# Refining a minibinder against a SnoaL-like domain-containing protein

Target sequence: MGDALKDTRAAVEAYLAALNAHDADAVAACVAEDFVNEHTSSLGRSRSGRAEYRAALTGFLEDFGDLHYLPERFLVDGESAAVPYVMTFRMRSAGDRPVRVRGVFVFTVAHGLITRRTDYWDSGEVQRQLA

Starting binder: MTKEELLEILFRYAPGDEELREELEELAERVFDKPDDIEEIEKAEDPDEQVLLYLKAMEKELGDKDEDVKAKLSLILILIRFEASVP

Backbone model:
């Protein structure tokens, strides 16, 4: 029980730190080979597999300038975690327009690696800010 | 790709905007009436790149006539790039 909570939190914290460091290899190292990345929003492309996820990170980090995730809470239960966040970036392909997204990541962790991320966010808010 | 396939893709980024959808239909028709332009665009092997090239050709067909439509075409291009970049 206690070890699972520490392992889950540590895996998620490492993942967010890697994202905030803009280190694509470090991000990919935090997820399982069979990682499932799911988006609940119409502007999100869900992907399966570490390799496919890693390949997508290059374009993401290139186009999302000054990317930063601010976790507001860590709600950990066993091998699951929910992390409400504020994400900020500048969209370089849209004239460096600032974008701010509030959402929730839900993670499943196994063996110190994230096996699933579900990203709950509102694509309408992004569309309004990029208009 | 066909005109109908292109429009189905572009309509995903124009929910509930019937006026924009009509403008997209008109602009796409003008582009598809120009076989030399289609031939050049179809050289791109990546379907996502083809969509972006078609959208740029549609923007060219519009010219400078309607700034509101031009801004909406630019937004569609931005949203396609955003979606392609979201991990």

All structures and outcomes here are computational predictions, and none has been tested by experiment.

## Candidate 1

The first replacements are D48I, L75K and F82Y. In the starting binder, our first template, Asp48 forms a salt bridge with target Arg45, Leu75 touches target Leu130 and Ala131, and Phe82 nestles among hydrophobic target residues, including Phe64, Phe89, Met91 and Trp121.

The predicted verdict on this variant is an impaired binder. No reliable pose emerges, but losing a charge pair while bringing polar groups to nonpolar surfaces may be costly.

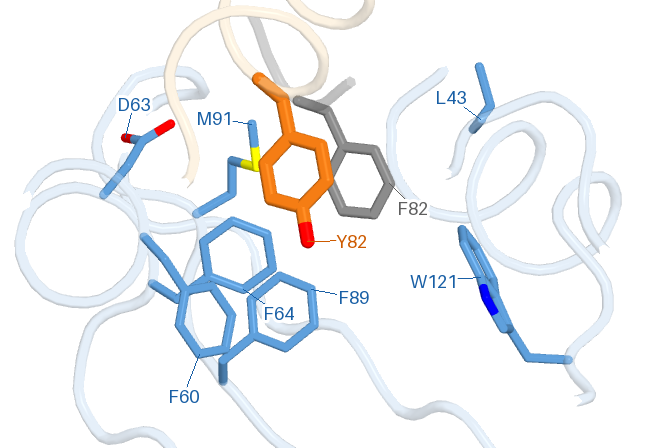
F82Y laid onto the template's pose near target Phe64, Phe89 and Trp121, with the old side chain gray, the new one orange and target residues blue. The close-ups each come from a single predicted structure, whose polar contacts are dashed; a bond that most other predictions lack is treated as absent in the text.

## Candidate 2

F82L shrinks the same aromatic residue, while E83R reverses the charge of binder Glu83, which lies against target Leu43 and Arg45.

With this pair, the binder is expected to bind far less tightly. Its placement is uncertain, although repulsion between the new arginine and target Arg45 is one possible cause.

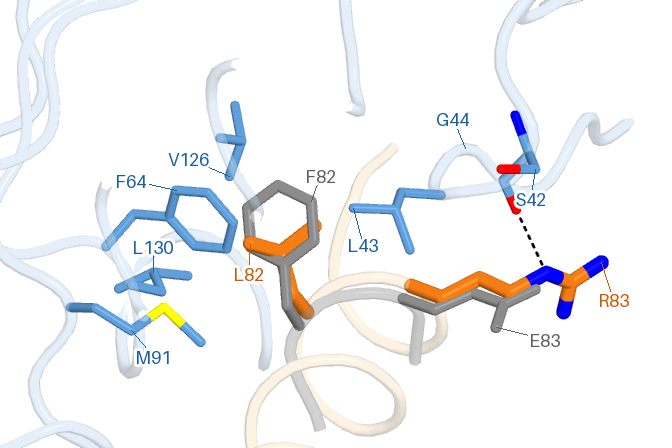
F82L and E83R, with target Leu43, Phe64 and Met91.

## Candidate 3

D48S and F82W are joined by S85N and P87H. Binder Ser85 touches target Phe64. The binder's terminal Pro87 rests on target Tyr53, Leu57 and Phe60, and its backbone hydrogen-bonds to target Asn37, His39 and Arg117.

In this variant, the binder's predicted hold is much weaker. Without a dependable pose, the blame cannot be divided between the removed acid and the larger side chains.

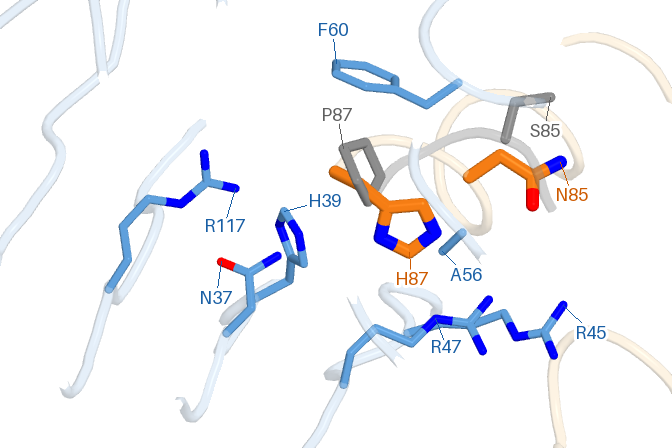
P87H and S85N, with target Asn37, His39, Phe60 and Arg117.

## Candidate 4

P87A trims that terminal proline, and E59F replaces a glutamate in binder helix 4 that makes no lasting target contact.

Owing to these replacements, the modelled complex strengthens, and this becomes the template. Binder Ala87 keeps the backbone hydrogen bonds and the contact with target Phe60, while binder Phe59 has no steady partner. The backbone of binder Ala84 now bonds to target Arg47, and binder Val86 shifts from target His39 to Phe64. Removing proline's constraint may let the tail settle, though neither replacement is tested alone.

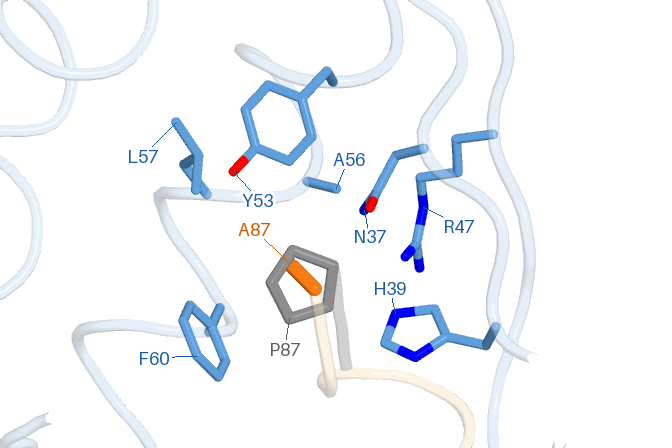
P87A, with target Asn37, His39 and Phe60.

## Candidate 5

F82T puts a small polar residue in place of the binder's ring in the hydrophobic patch. S85R replaces a serine that now only grazes the target around Asp63.

The computed verdict is an impaired binder. Binder Arg85 forms a salt bridge with target Asp63 and bonds to the backbone of target Gly59, but binder Thr82 retains only target Phe64. The new polar contacts apparently cannot repay the lost hydrophobic packing.

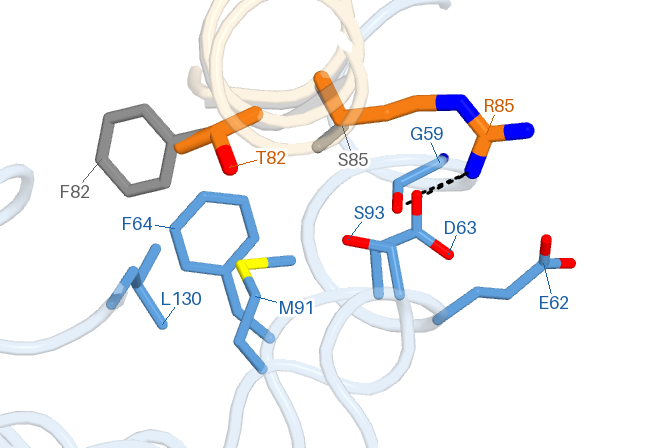
F82T and S85R, with target Gly59, Asp63 and Phe64.

## Candidate 6

R30I and L55A alter binder residues with no persistent target contact. V86M lengthens a valine that touches target Phe64 and bonds through its backbone to target Arg47.

With these replacements, the binder is expected to bind more tightly, and all are carried forward. Binder Met86 keeps the valine's contacts and also reaches target His39, Met87 and Trp121. Binder Arg81 gains a salt bridge to target Asp63 as binder Asp48 loses its own. The flexible methionine plausibly fills space that valine leaves empty, though the other replacements may contribute.

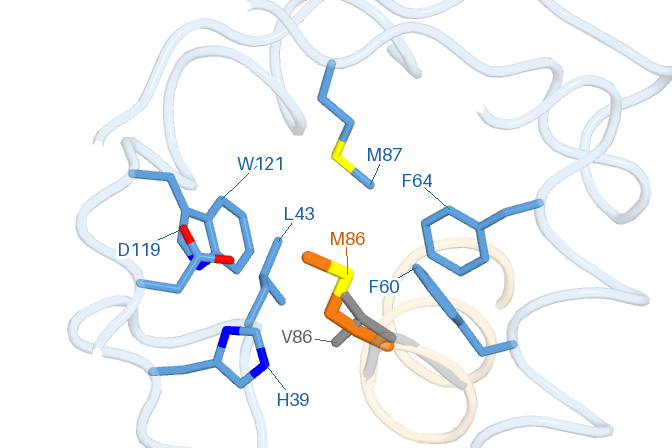
V86M, with target His39, Phe64, Met87 and Trp121.

## Candidate 7

This candidate combines L79S, R81E, E83M and A87L. Binder Leu79 touches target Leu43 and Gln127, while binder Arg81, Glu83 and Ala87 meet target Asp63, Leu43 and Phe60, respectively.

In this variant, the binder's computed grip is far weaker. Binder Ser79 hydrogen-bonds to target Gln127 and binder Leu87 covers more surface, but the bridge to target Asp63 disappears, as do the tail's backbone bonds to target His39 and Arg47. Extra packing seems a poor exchange for those polar links.

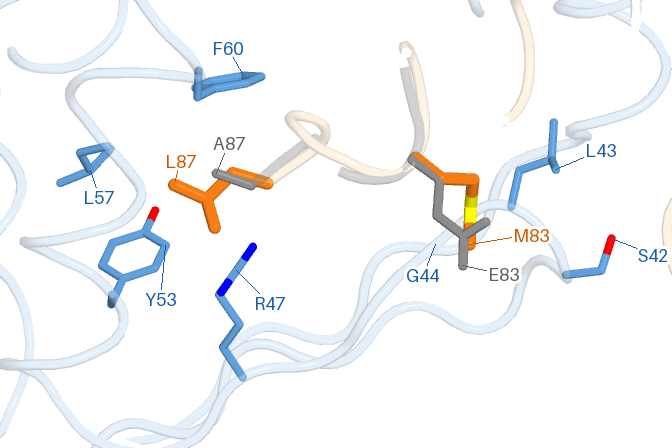
A87L and E83M, with target Leu43, Arg47, Tyr53 and Phe60.

## Candidate 8

L75M, R81K and F82W each preserve chemical character. The outgoing residues contact target Leu130, Asp63 and the hydrophobic patch, respectively.

Owing to this set, the complex is predicted to weaken greatly. Binder Met75 and Lys81 keep their predecessors' partners, and binder Trp82 even adds a hydrogen bond to the backbone of target Leu43. Binder Ile78 loses target Leu130, but the contacts do not explain so large a decline.

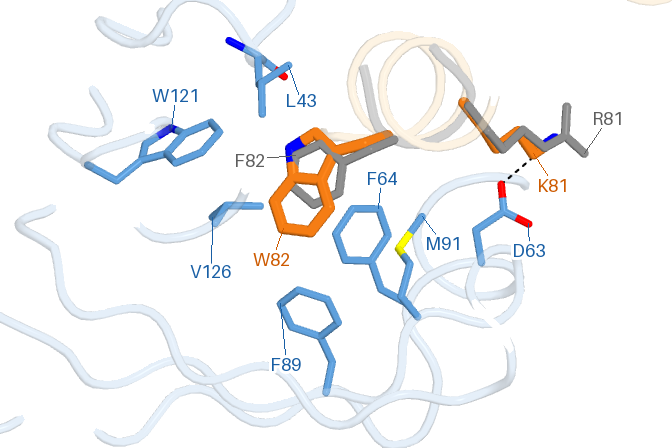
F82W and R81K, with target Leu43, Asp63, Phe89 and Trp121.

## Candidate 9

Here the replacements are R81H, F82N, S85Q and M86W. Binder Arg81 and Ser85 both engage target Asp63, while binder Phe82 and Met86 share target Phe64 and Trp121.

The predicted verdict is a severely impaired binder, with no trustworthy bound arrangement. Asparagine probably suits the oily patch poorly, and a rigid tryptophan may not fit where methionine bends into place.

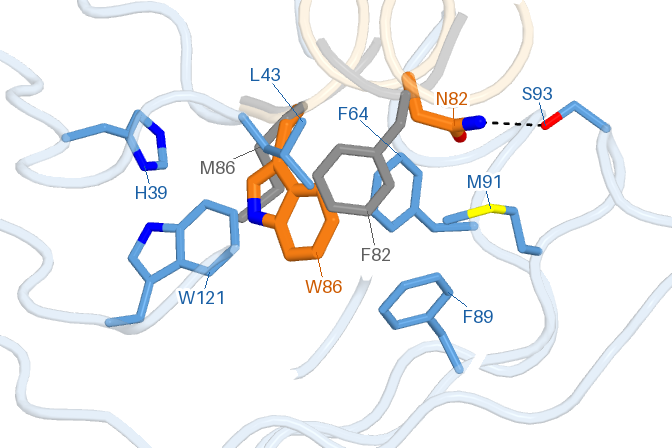
M86W and F82N, with target His39, Phe64 and Trp121.

## Candidate 10

L75V, R81L and F82V shorten side chains along binder helix 5. The leucine touches target Leu130 and Ala131, the arginine pairs with target Asp63, and the phenylalanine spans the hydrophobic patch.

With this trio, tighter binding is expected, making it the new template. Binder Val75 adds target Gln127, binder Leu81 gives up the salt bridge, and binder Val82 retains target Phe89 and Trp121. Elsewhere, binder Ile9 meets target Leu43, and binder Asp46 pairs with target Arg45. Smaller nonpolar residues may let the whole binder reseat, so it pays to look beyond the replaced sites.

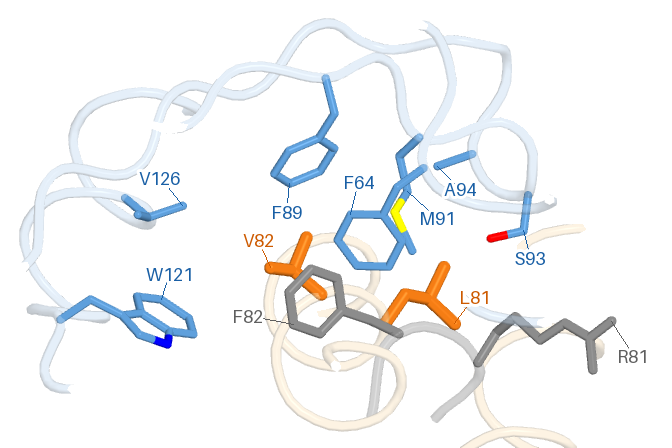
F82V and R81L, with target Phe89, Met91, Ser93 and Trp121.

## Candidate 11

V51F, F59L, S85A and M86D come together. Binder Val51 skims target Leu43, while binder Phe59 and Ser85 now touch target Ala94 and Phe64, respectively. Binder Met86 sits among target His39, Phe64, Met87 and Trp121.

In this variant, the predicted hold on the target is much weaker. The pose is unresolved, but the cost of burying aspartate's charge in a largely nonpolar site is a reasonable suspect.

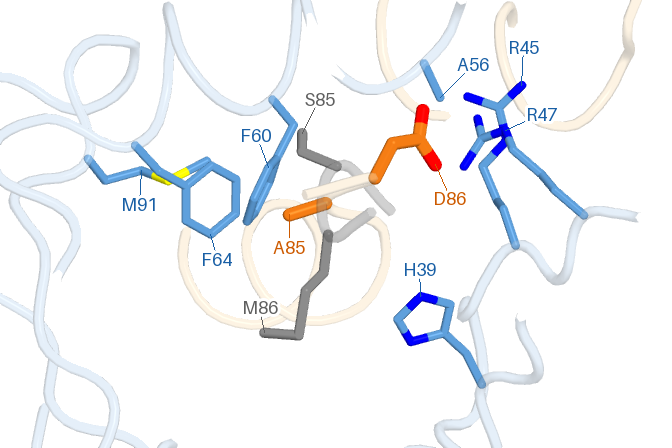
M86D and S85A laid onto the template's pose, with target His39, Phe60 and Phe64.

## Candidate 12

The replacements are Y13M, D37I, L79I and S85G. Binder Tyr13 touches target Leu43, and binder Asp37 has no regular partner. Binder Leu79 meets target Trp121, Ser123, Val126 and Gln127, and binder Ser85 leans on target Phe64.

Owing to this combination, the computed complex strengthens, and it takes over as template. Binder Ile79 keeps target Val126 and Gln127, whereas the other new residues make little or no contact. Binder Leu81 and Val82 both gain target Met91, suggesting that helix 5 sits more snugly, though no single replacement can be credited.

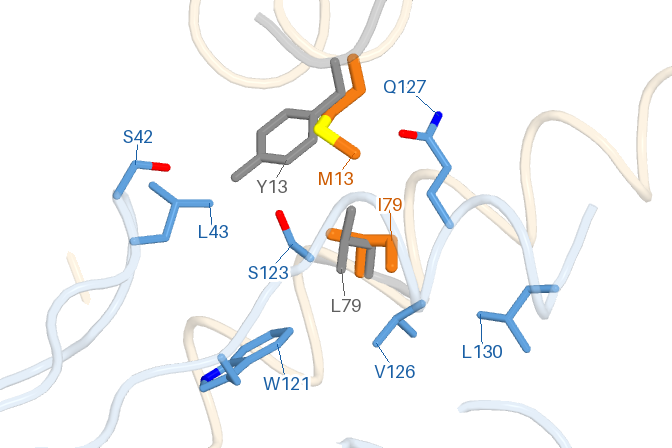
L79I and Y13M, with target Leu43, Val126 and Gln127.

## Candidate 13

This candidate carries M13N, D46E, F59N and I80W. Binder Met13 brushes target Gln127, binder Asp46 pairs with target Arg45, and binder Phe59 and Ile80 cover target Ala94 and Leu43, respectively.

With these changes, the binder is expected to bind far more loosely. It cannot be placed reliably, so lost nonpolar contact at binder position 59 and crowding at 80 remain conjectures.

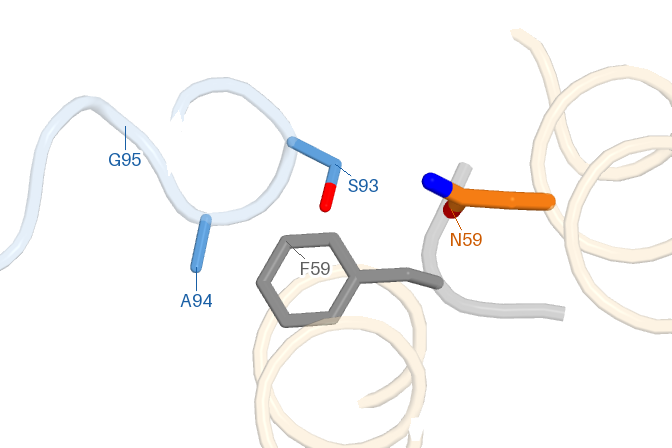
F59N, with target Ser93, Ala94 and Gly95.

## Candidate 14

E83D, A84Y and A87R alter the binder's C-terminal end. Its Glu83 now hydrogen-bonds to target Ser42, Ser123 and the Leu43 backbone. Its Ala84 hardly reaches the target, and its Ala87 backbone bonds to target His39 and Arg117.

Owing to these replacements, the modelled complex weakens sharply. Binder Asp83 trades glutamate's hydrogen bonds for a bond to target Ser41, probably because it is shorter. Binder Tyr84 adds little, while binder Arg87 loses the His39 bond and brings positive charge near target Arg47, which likely repels it.

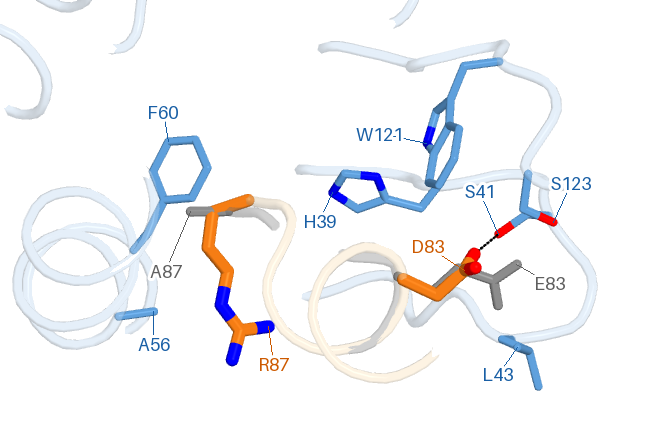
A87R and E83D, with target His39, Ser41 and Ser123.

## Candidate 15

E83T, A84Q and A87W revisit those binder positions, and D48Y replaces an aspartate lying against target Arg45.

The computed verdict is a greatly impaired binder. Binder Gln84 gains hydrogen bonds, and binder Tyr48 and Trp87 both touch target Arg45. However, binder Thr83 keeps only its contact with target Trp121, and the terminal residue's bonds to target His39 and Arg117 vanish. The polar anchors again appear to matter more than added bulk.

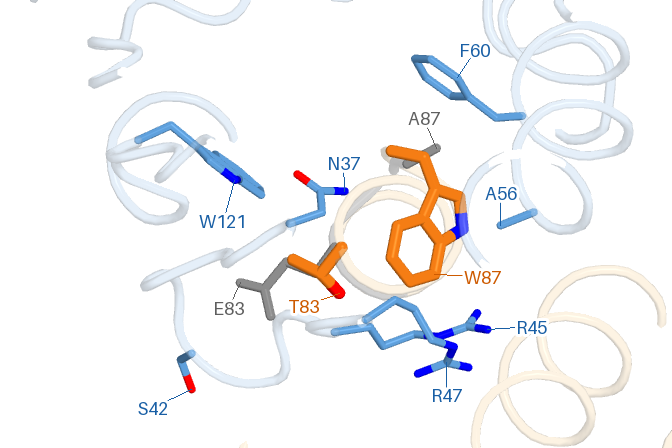
A87W and E83T, with target Arg45, Arg47, Phe60 and Trp121.

## Candidate 16

The replacements are L52Q, F59L and G85L. Binder Leu52 just reaches target Arg45, binder Phe59 rests on target Ala94, and binder Gly85 grazes target Phe60 and Phe64.

With this set, the binder is expected to bind less tightly. Binder Gln52 has no stable contact, binder Leu59 keeps target Ala94, and binder Leu85 meets target Asp63 and Phe64. Binder Leu81 loses target Met91, perhaps because bulk at position 85 nudges the helix away.

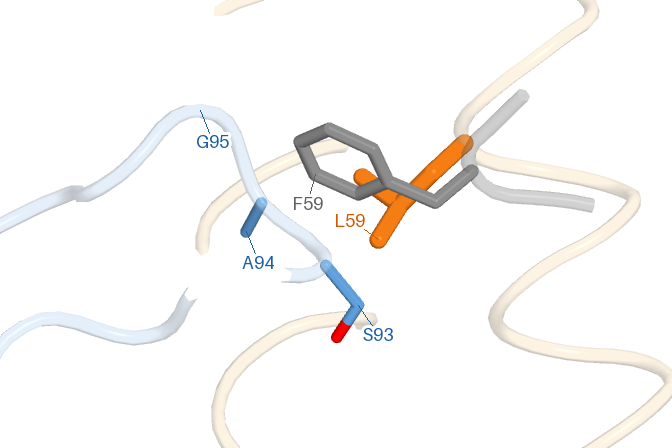
F59L, with target Ser93, Ala94 and Gly95.

## The resulting design

Candidate 12 is the best overall and is predicted to bind far better than the start, with a confidently modelled interface. It carries Y13M, R30I, D37I, L55A, E59F, L75V, L79I, R81L, F82V, S85G, V86M and P87A.

Final sequence: MTKEELLEILFRMAPGDEELREELEELAEIVFDKPDIIEEIEKAEDPDEQVLLYAKAMFKELGDKDEDVKAKLSVILIIILVEAGMA

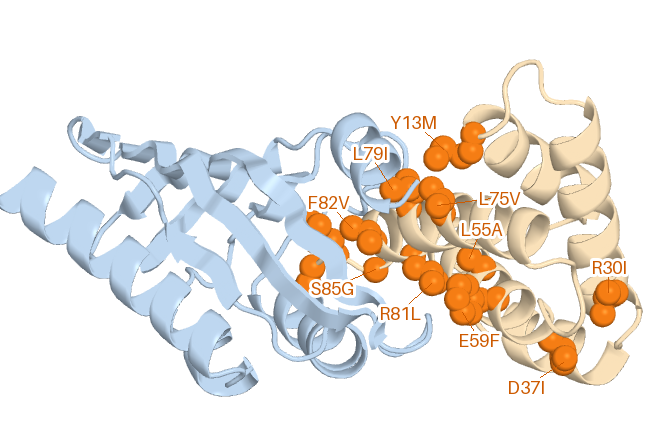
The whole final complex, with the target pale blue, the binder pale orange and side chains that differ from the start as orange spheres.

## What this target wants

The predictions favor an interface carried by binder helix 5 and its tail, although every preference is inferred from grouped replacements. Compact, branched hydrophobic residues suit the helix: binder Val75, Ile78 and Ile79 line the target around Val126, Gln127 and Leu130, and binder Val82 meets target Phe89, Met91 and Trp121. A flexible methionine at binder position 86 suits target His39, Met87 and Trp121.

For polar anchoring, they favor a binder with glutamate at 83 to reach target Ser42 and Ser123, and acids at 46 and 49 to pair with target Arg45. Binder positions 85 and 87 do best small, with the terminal backbone bonded to target His39 and Arg117.

On the binder, the predictions discourage polar residues or larger rings at 82, replacing Glu83, aspartate or tryptophan at 86, and bulk or positive charge at 87.